# Designing a minibinder against a HepT-like protein

How does a small helical protein hold on to a surface where charged and nonpolar groups lie side by side? This is the problem posed by a site on the HepT-like ribonuclease domain-containing protein from Brevibacterium. Its helices and loop present acids, bases and hydroxyl groups among hydrophobic side chains. Covering the nonpolar surface is favorable, but any polar group buried along the way needs a partner to replace its water.

The target sequence is: MDFDRANIRTELRAILRRTQSVAATAREEFSDGTASYDIAGIAIIRLASLTERAEFAIWMKLLTKDEVLSIRATRNIVAHAGYASMDDDRFWDTVTKRVPELIERLLSSEE

The starting design, a minibinder of 78 residues, is: DEEQIEALKDSENKSLYEVFLLMKDAESFQQLIEALEEALEELKDEDDEESKKAKKVIRMVVKVVKKRRDAARRAERQ

Co-folded model of the target and the binder:
């Protein structure tokens, strides 16, 4: 049994569910100060943290350096800018399209 | 330099291009600069061709984003 791999997969699924929750809301309700915006921010923060764990190294091979940098840079903006310093249309697209596609790739690679 | 950023759109660095588009103000530019500099530090001892390419692109983007940050700060001067 590989608890580390199971834990990583559980976290990936939890992040995916958060992005799906955001996608289920109206784009018009997506702005700083709303619940879906906070959930989107948390999803990015958790994903970036996941890429920084030693046990994630196997999955890092399925990500390009560009993708990892993008995740971590977005986390820096989300965590530290703290006010609508982001283009909300781009952030919505990142959370509801790009991140789910990335997570699906990671989940499909090991069954 | 702006042409070099635009070239990222259809390249292996398209995700970084998307982050570049995400930013609206000097603070977000500063946060991207910090993430890029951290990435350069992580790559400092990696000498394979992919890492060399990545560092070159990251250094170029840092240079452009610093100019944008400085311009944004001038525009936001109050």
């Amino acid at each position: 049994m590989d608890f580390d791999r199971a834990n990583i997969r559980t976290e990936l699924r939890a992040i995916l569910r958060r992005t799906q929750s955001v996608a289920a809301t109206a784009r018009e309700e997506f702005s700083d100060g709303t619940a879906s915006y906070d959930i989107a921010g948390i999803a990015i923060i958790r994903l970036a943290s996941l890429t920084e764990r030693a046990e994630f190294a196997i999955w890092m091979k399925l990500l390009t350096k560009d993708e990892v940098l993008s995740i971590r840079a977005t986390r820096n903006i989300v965590a530290h800018a703290g006010y609508a310093s982001m283009d909300d249309d781009r952030f919505w697209d990142t959370v509801t399209k790009r991140v789910p596609e990335l997570i699906e790739r990671l989940l499909s690679s090991e069954e | 330099d702006e042409e070099q950023i635009e070239a990222l759109k259809d390249s292996e660095n398209k995700s970084l291009y998307e982050v570049f588009l995400l930013m609206k103000d000097a603070e977000s530019f500063q946060q991207l600069i910090e993430a890029l500099e951290e990435a350069l530090e992580e790559l400092k001892d990696e000498d394979d061709e992919e890492s060399k390419k990545a560092k070159k692109v990251i250094r170029m983007v840092v240079k452009v984003v610093k100019k944008r940050r400085d311009a944004a700060r001038r525009a936001e001067r109050q």

All structures and binding outcomes described here are computed predictions, and none has been measured. Each trial makes one or two substitutions in the current lead, meaning the best design so far, and is compared with it. Substitutions always refer to the binder.

## Helix 2 and its partners

Trial 1 introduces S15K and V19Q into the starting design, and predicted binding is much weaker. In the current lead, binder Ser15 hydrogen bonds through its side chain to target Asp66, and through its backbone to target Asp66 and Ser70. Binder Val19 rests against that same serine. The variant cannot be placed reliably on the target. A long lysine may disrupt this close polar fit, or glutamine may suit valine's niche poorly, but the effects cannot be separated.

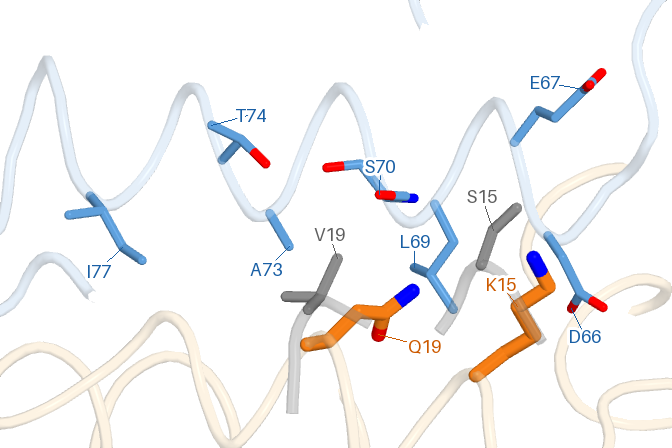
S15K and V19Q are shown near target Asp66, Ser70 and Ala73, with old side chains gray, new ones orange and target residues blue. Each close-up shows one of several predicted models, with close polar atoms joined by dashes; the discussion ignores those that don't recur across predictions.

Trial 2 pairs S15R with E18D. Predicted affinity falls steeply. Binder Glu18 normally forms salt bridges with target Arg90 and Arg98, while the variant has no dependable bound structure. Aspartate keeps the charge but is a methylene shorter, so it may not reach. A bulky arginine could equally upset the hydrogen bonds at binder position 15.

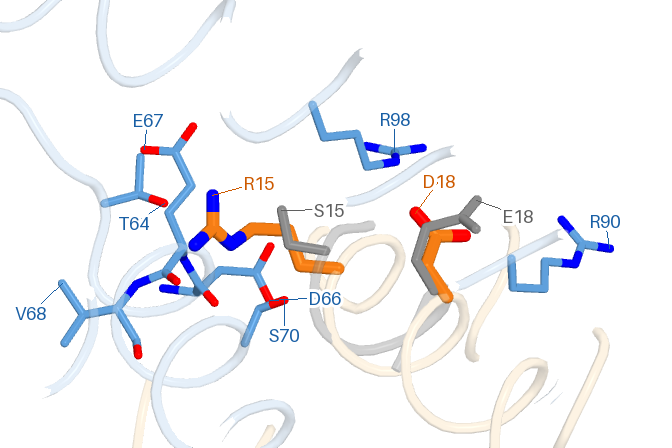
S15R and E18D are laid onto the earlier design's pose, near target Asp66, Ser70, Arg90 and Arg98.

Trial 3, with L22F and A35I, is expected to be a much weaker binder. Binder Leu22 lies against target Thr74, Arg90 and Phe91 and shares a backbone hydrogen bond with target Asp87. On binder helix 3, Ala35 meets target Ala73 and Asn76. Both substitutions add bulk where the proteins already touch, so crowding is plausible, although the modelled complex is too uncertain to show it.

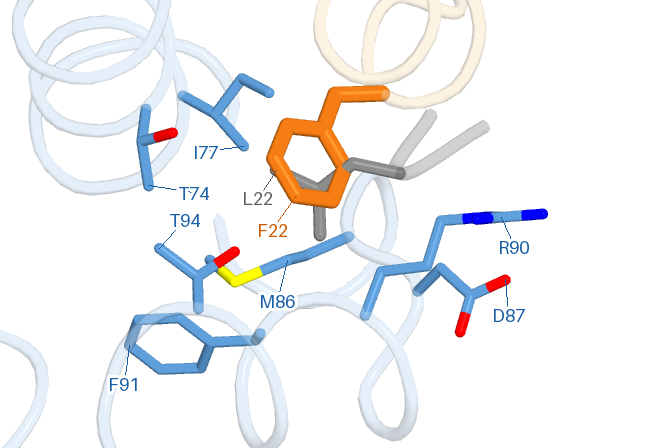
L22F is shown among target Thr74, Met86, Asp87, Arg90 and Phe91.

Trial 4 combines E18Y and S51Q, which together are expected to hurt badly. Again no convincing arrangement emerges. Tyrosine cannot reproduce binder Glu18's salt bridges to the target arginines, whereas Ser51, on binder helix 4, only grazes target Lys65. The lost charge is the likelier cause, though it is not tested alone. The starting design remains the current lead.

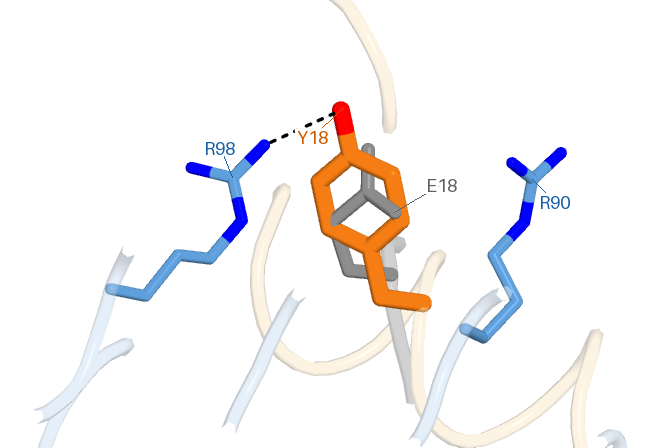
E18Y is shown beside target Arg90 and Arg98.

## The loops and helices around binder helix 2

Trial 5 makes the substitution N13F, and predicted binding is much stronger. Asn13, in the binder loop before helix 2, hardly reaches target Asp66, while phenylalanine packs against it. An aromatic ring is no obvious partner for a carboxylate, and this contact alone does not explain so large a gain. The ring might shelter the neighboring hydrogen bonds or steady the loop. N13F is carried forward.

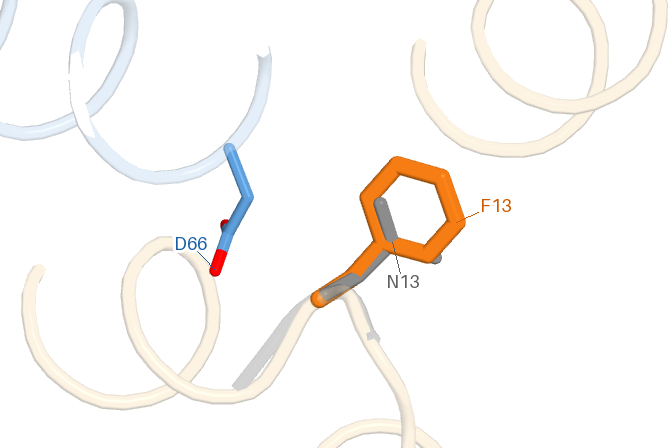
N13F is shown next to target Asp66.

Trial 6 tests L22V. Predicted affinity falls. Valine keeps the backbone hydrogen bond to target Asp87 and the contact with Arg90, but trades target Thr74 and Phe91 for Met86. Elsewhere, binder Ser15 and Leu16 lose their backbone hydrogen bonds to target Ser70, and binder Glu18 loses its salt bridge to target Arg90. Valine branches close to the backbone and may alter the seating of the whole helix.

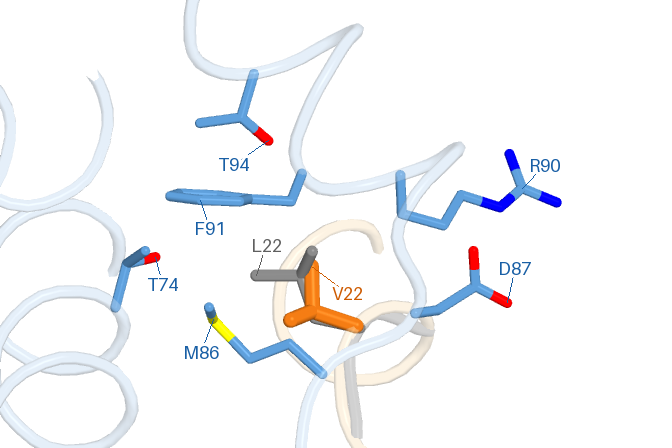
L22V is shown with target Thr74, Met86, Asp87, Arg90 and Phe91.

In trial 7, F13A is expected to hurt greatly. Alanine scarcely contacts target Asp66, where the ring had packed. Distant contacts also disappear, those of binder Ser28 with target Ser85 and of binder Gln31 with target Ala81. This suggests that position 13 influences how the binder sits across the site.

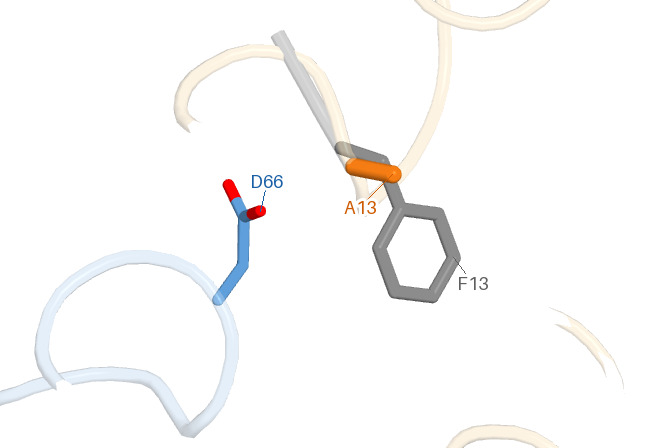
F13A is shown beside target Asp66.

Trial 8 joins S15P to D25S, and predicted binding is far weaker. The variant has no trustworthy placement on the target. Proline lacks both serine's hydroxyl and a backbone amide hydrogen, so it is poorly equipped to bond with target Asp66. Binder Asp25, in the loop after helix 2, hydrogen bonds to target Ser85, which serine could also do. Chemistry therefore points toward the proline, though the pair cannot prove it.

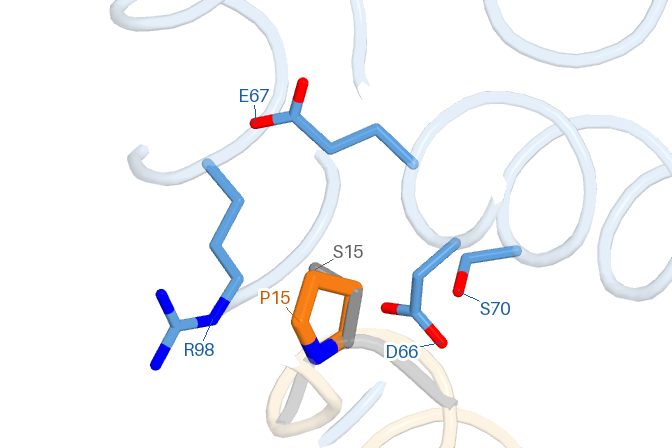
S15P is shown near target Asp66, Glu67, Ser70 and Arg98.

With F13H in trial 9, predicted affinity drops sharply. Histidine still lies against target Asp66 and even adds a hydrogen bond to it, while binder Ser15 gains contact with target Glu67. However, binder Ser15 and Leu16 lose their hydrogen bonds to Asp66. Histidine appears to compete for the carboxylate, a reminder that a new hydrogen bond must be weighed against those it displaces.

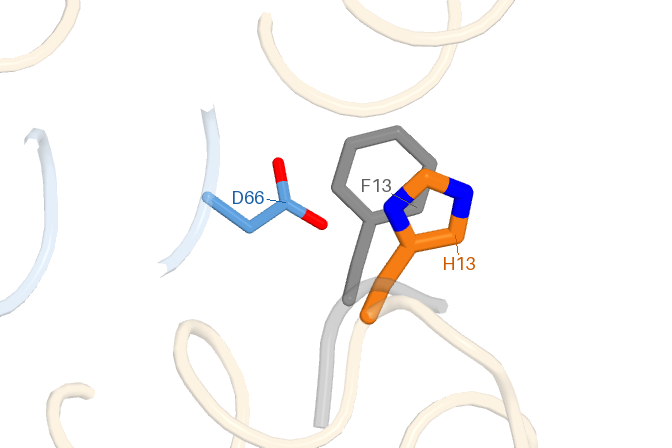
F13H is shown with target Asp66.

Trial 10 makes F13H together with L21A and is expected to give a much weaker binder. Histidine again bonds to target Asp66 as binder Ser15 and Leu16 lose their bonds to it. Alanine at binder position 21 still touches target Arg90, as leucine does, and binder Ala39 gains contact with target Leu69. Since F13H alone produces a large predicted loss, little can be concluded about L21A.

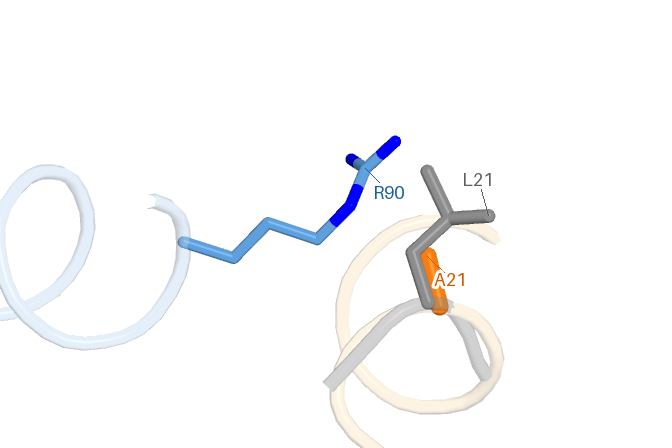
L21A is shown beside target Arg90.

## The face formed by helices 3 and 4

Trial 11 introduces Q31N. Predicted binding is much weaker. From binder helix 3, Gln31 lies across target Asn76, Ile77, His80 and Ala81. Asparagine retains only Ile77, and binder Asp25 also loses its hydrogen bond to target Ser85. Both side chains end in an amide, so reach is probably what matters. The current lead is still the starting design plus N13F.

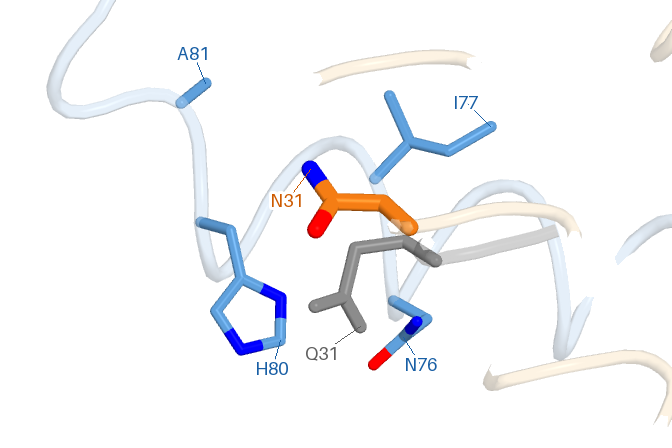
Q31N is shown with target Asn76, Ile77, His80 and Ala81.

Trial 12 combines S51D and A54F, and predicted affinity rises. The original serine and alanine on binder helix 4 only brush target Lys65. Now binder Asp51 forms a salt bridge with that lysine, and binder Phe54 covers target Lys65, Asp66 and Leu69. Binder Ala39 also meets Leu69. Lysine has a charged tip on a hydrocarbon stem, and the pair seems to serve both parts, though neither substitution can be credited alone. Both enter the current lead.

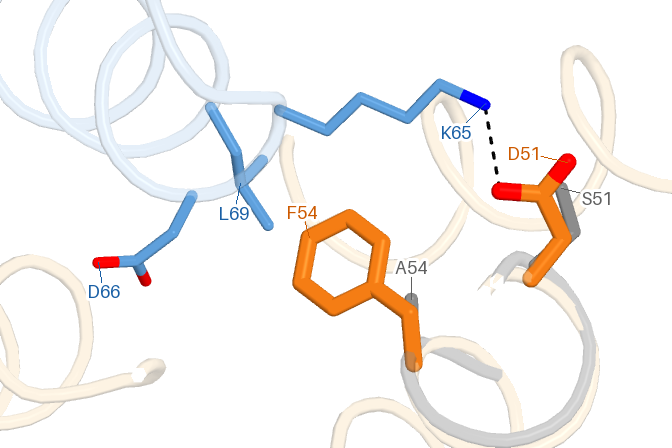
S51D and A54F are shown near target Lys65, Asp66 and Leu69.

Trial 13 tries S15N with F54L, leaving predicted binding about the same. Asparagine preserves serine's hydrogen bonds to target Asp66 and Ser70, though not its contact with Glu67. Leucine keeps target Lys65 but gives up Asp66 and Leu69. Binder Ala35 gains contact with target Asn76, while binder Ser28 and Ala39 part from target Ile77 and Leu69, respectively. The ring's wider coverage may be dispensable, unless the substitutions offset each other. Neither is kept.

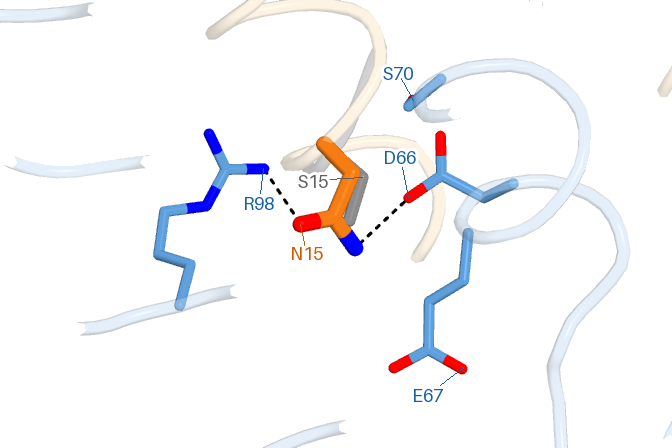
S15N is shown with target Asp66, Glu67, Ser70 and Arg98.

## Where loop meets loop

Trial 14 makes M23L and S28A, a pair that is expected to help. In the binder loop, Met23 only skims target Ile77 and Ser85, whereas leucine settles against Ile77, a natural hydrophobic match. Nearby on helix 3, alanine stays against target Ser85 but loses binder Ser28's hydrogen bond to that residue's backbone and its contact with Ile77. Better nonpolar packing or alanine's preference for helices may outweigh these losses. Both substitutions are carried forward, their separate shares unknown.

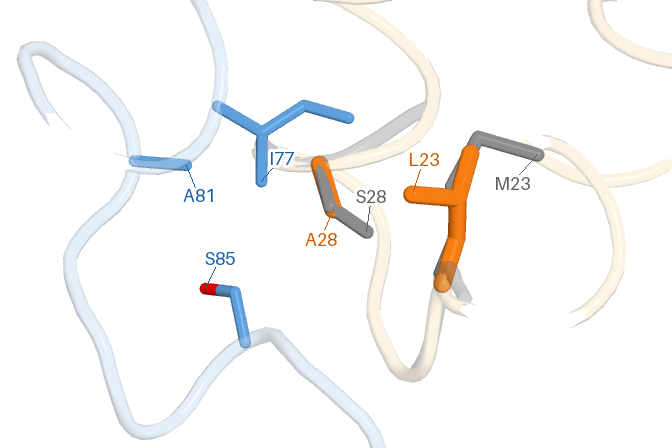
M23L and S28A are shown near target Ile77, Ala81 and Ser85.

Trial 15 tests D25S by itself, and predicted binding is stronger. Like aspartate, serine touches and hydrogen bonds to target Ser85, while binder Lys24 stops packing against that residue. These contacts do not explain the gain, although a neutral hydroxyl may be cheaper to strip of water than a carboxylate. D25S joins the current lead. The result also adds to the suspicion against proline in trial 8, albeit in a different background.

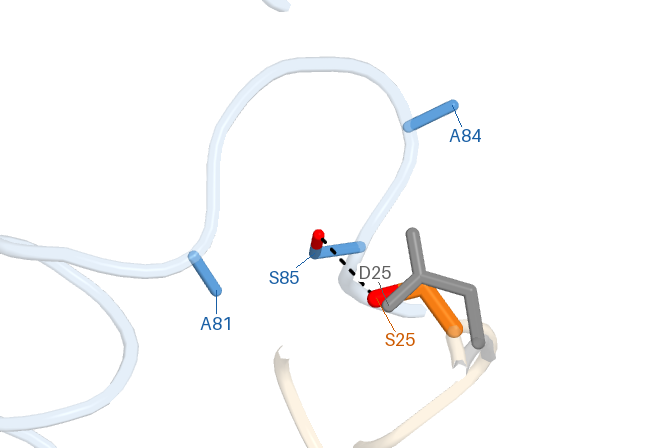
D25S is shown beside target Ala81, Ala84 and Ser85.

## Helix 2 and the rim of the interface

Trial 16 makes S15N alone. Predicted affinity is essentially unchanged. The hydrogen bonds to target Asp66 and Ser70 persist, the contact with target Glu67 goes, and binder Leu16 gains contact with target Leu69. Either small polar side chain seems adequate here, which suggests that F54L is also roughly neutral in trial 13. The current lead keeps serine.

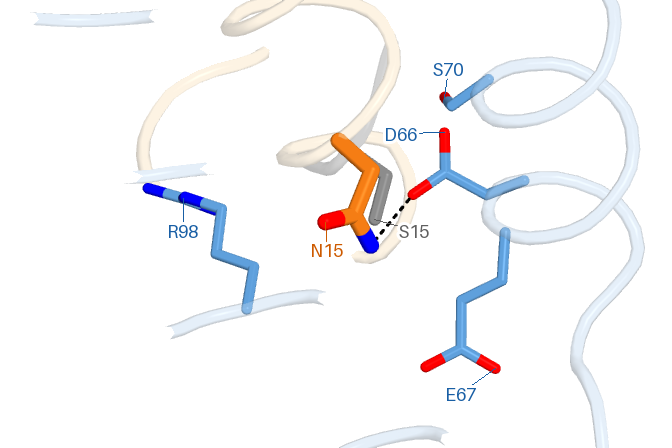
S15N is shown near target Asp66, Glu67 and Ser70.

In trial 17, E34V is expected neither to help nor to hurt. Glu34, on binder helix 3, has no lasting contact with the target, and valine makes only a glancing one with target Asn76. Binder Ala28 also picks up contact with target Ile77. Position 34 is probably too peripheral for this exchange to matter, and glutamate stays.

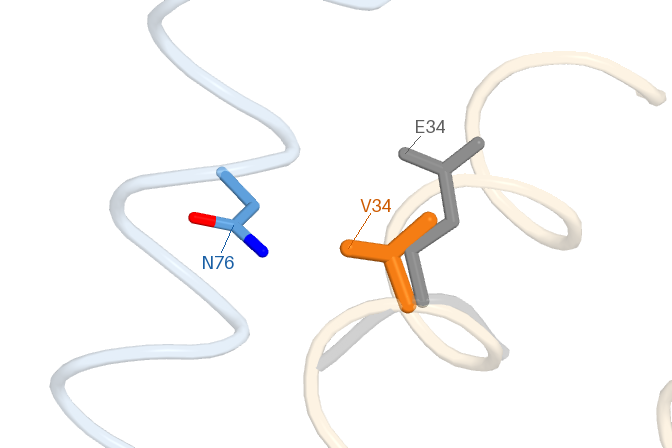
E34V is shown next to target Asn76.

Trial 18 introduces L22G, and predicted binding holds about level. Glycine gives up leucine's packing against target Met86, Arg90 and Phe91 but keeps the backbone hydrogen bond to Asp87. Binder Leu16 gains contact with target Leu69 as binder Ala39 loses it, and binder Lys24 again packs against target Ser85. The leucine side chain thus appears dispensable in this background. Valine's earlier penalty may reflect its shape, or a less forgiving design, more than lost packing. Leucine is retained.

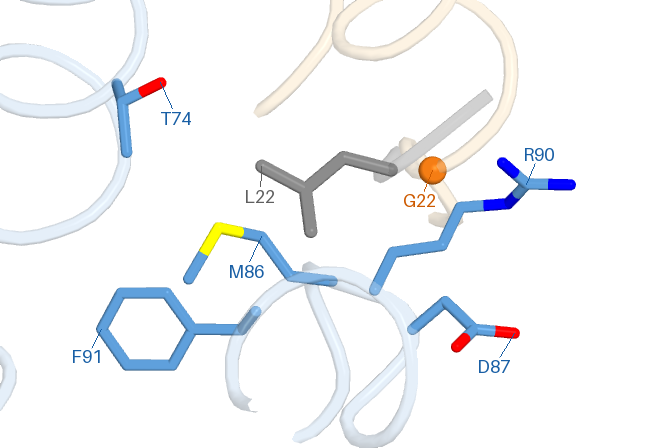
L22G is shown among target Met86, Asp87, Arg90 and Phe91.

Trial 19 tests F13K, which is expected to make a weaker binder. In the current lead, binder Phe13 only lightly touches target Asp66. Lysine packs against that residue but forms no salt bridge, despite the opposite charge. The contacts do not account for the loss, and phenylalanine's advantage may lie in shaping the binder's own loop. Phenylalanine stays.

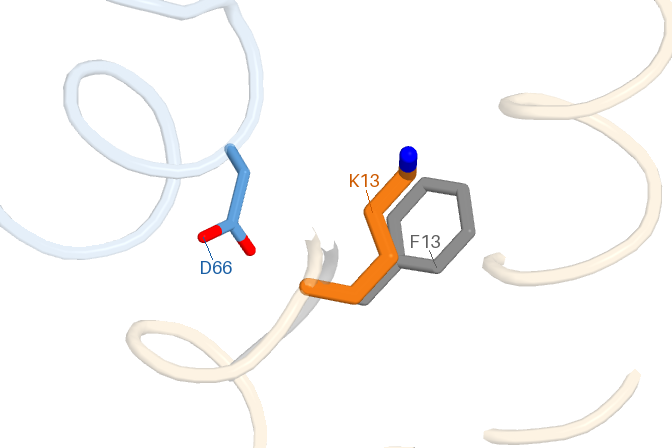
F13K is shown beside target Asp66.

## The interface as a whole

The best design overall comes from trial 15 and carries N13F, M23L, D25S, S28A, S51D and A54F. Its predicted binding is much stronger than that of the starting design, and its interface is modelled with confidence.

Its sequence is: DEEQIEALKDSEFKSLYEVFLLLKSAEAFQQLIEALEEALEELKDEDDEEDKKFKKVIRMVVKVVKKRRDAARRAERQ

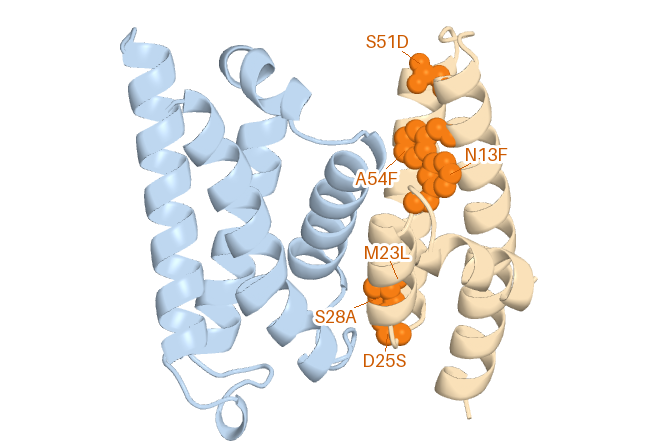
The whole final complex is shown with the target pale blue, the binder pale orange and the side chains that differ from the start as orange spheres.

Around target Asp66 and Ser70, the predictions favor hydrogen bonds from the backbone of binder positions 15 and 16, with a small polar side chain, serine or asparagine, at 15. At binder position 13 they prefer phenylalanine to asparagine, alanine, histidine or lysine. Glutamate at binder position 18 pairs with target Arg90 and Arg98, although its replacements are tested only alongside other changes.

Along the target loop, the favored designs keep backbone hydrogen bonds from binder positions 22 and 24 to target Asp87 and Ser85, and place serine at binder position 25. Near target Ile77, they have a full-length glutamine at binder position 31, along with the binder's Leu23 and Ala28 pair. Opposite target Lys65, they combine an acid at binder position 51 with a sizeable hydrophobic residue at 54.

The predictions argue against offering target Asp66 a competing histidine, shortening binder Gln31 or putting valine at binder position 22. Less certainly, since the evidence comes from paired substitutions, they disfavor lysine, arginine or proline at binder position 15, aspartate or tyrosine at 18, and added bulk at 22 and 35 together. In general, they favor leaving the backbone hydrogen bonds intact and building nonpolar contact and matching charge around them.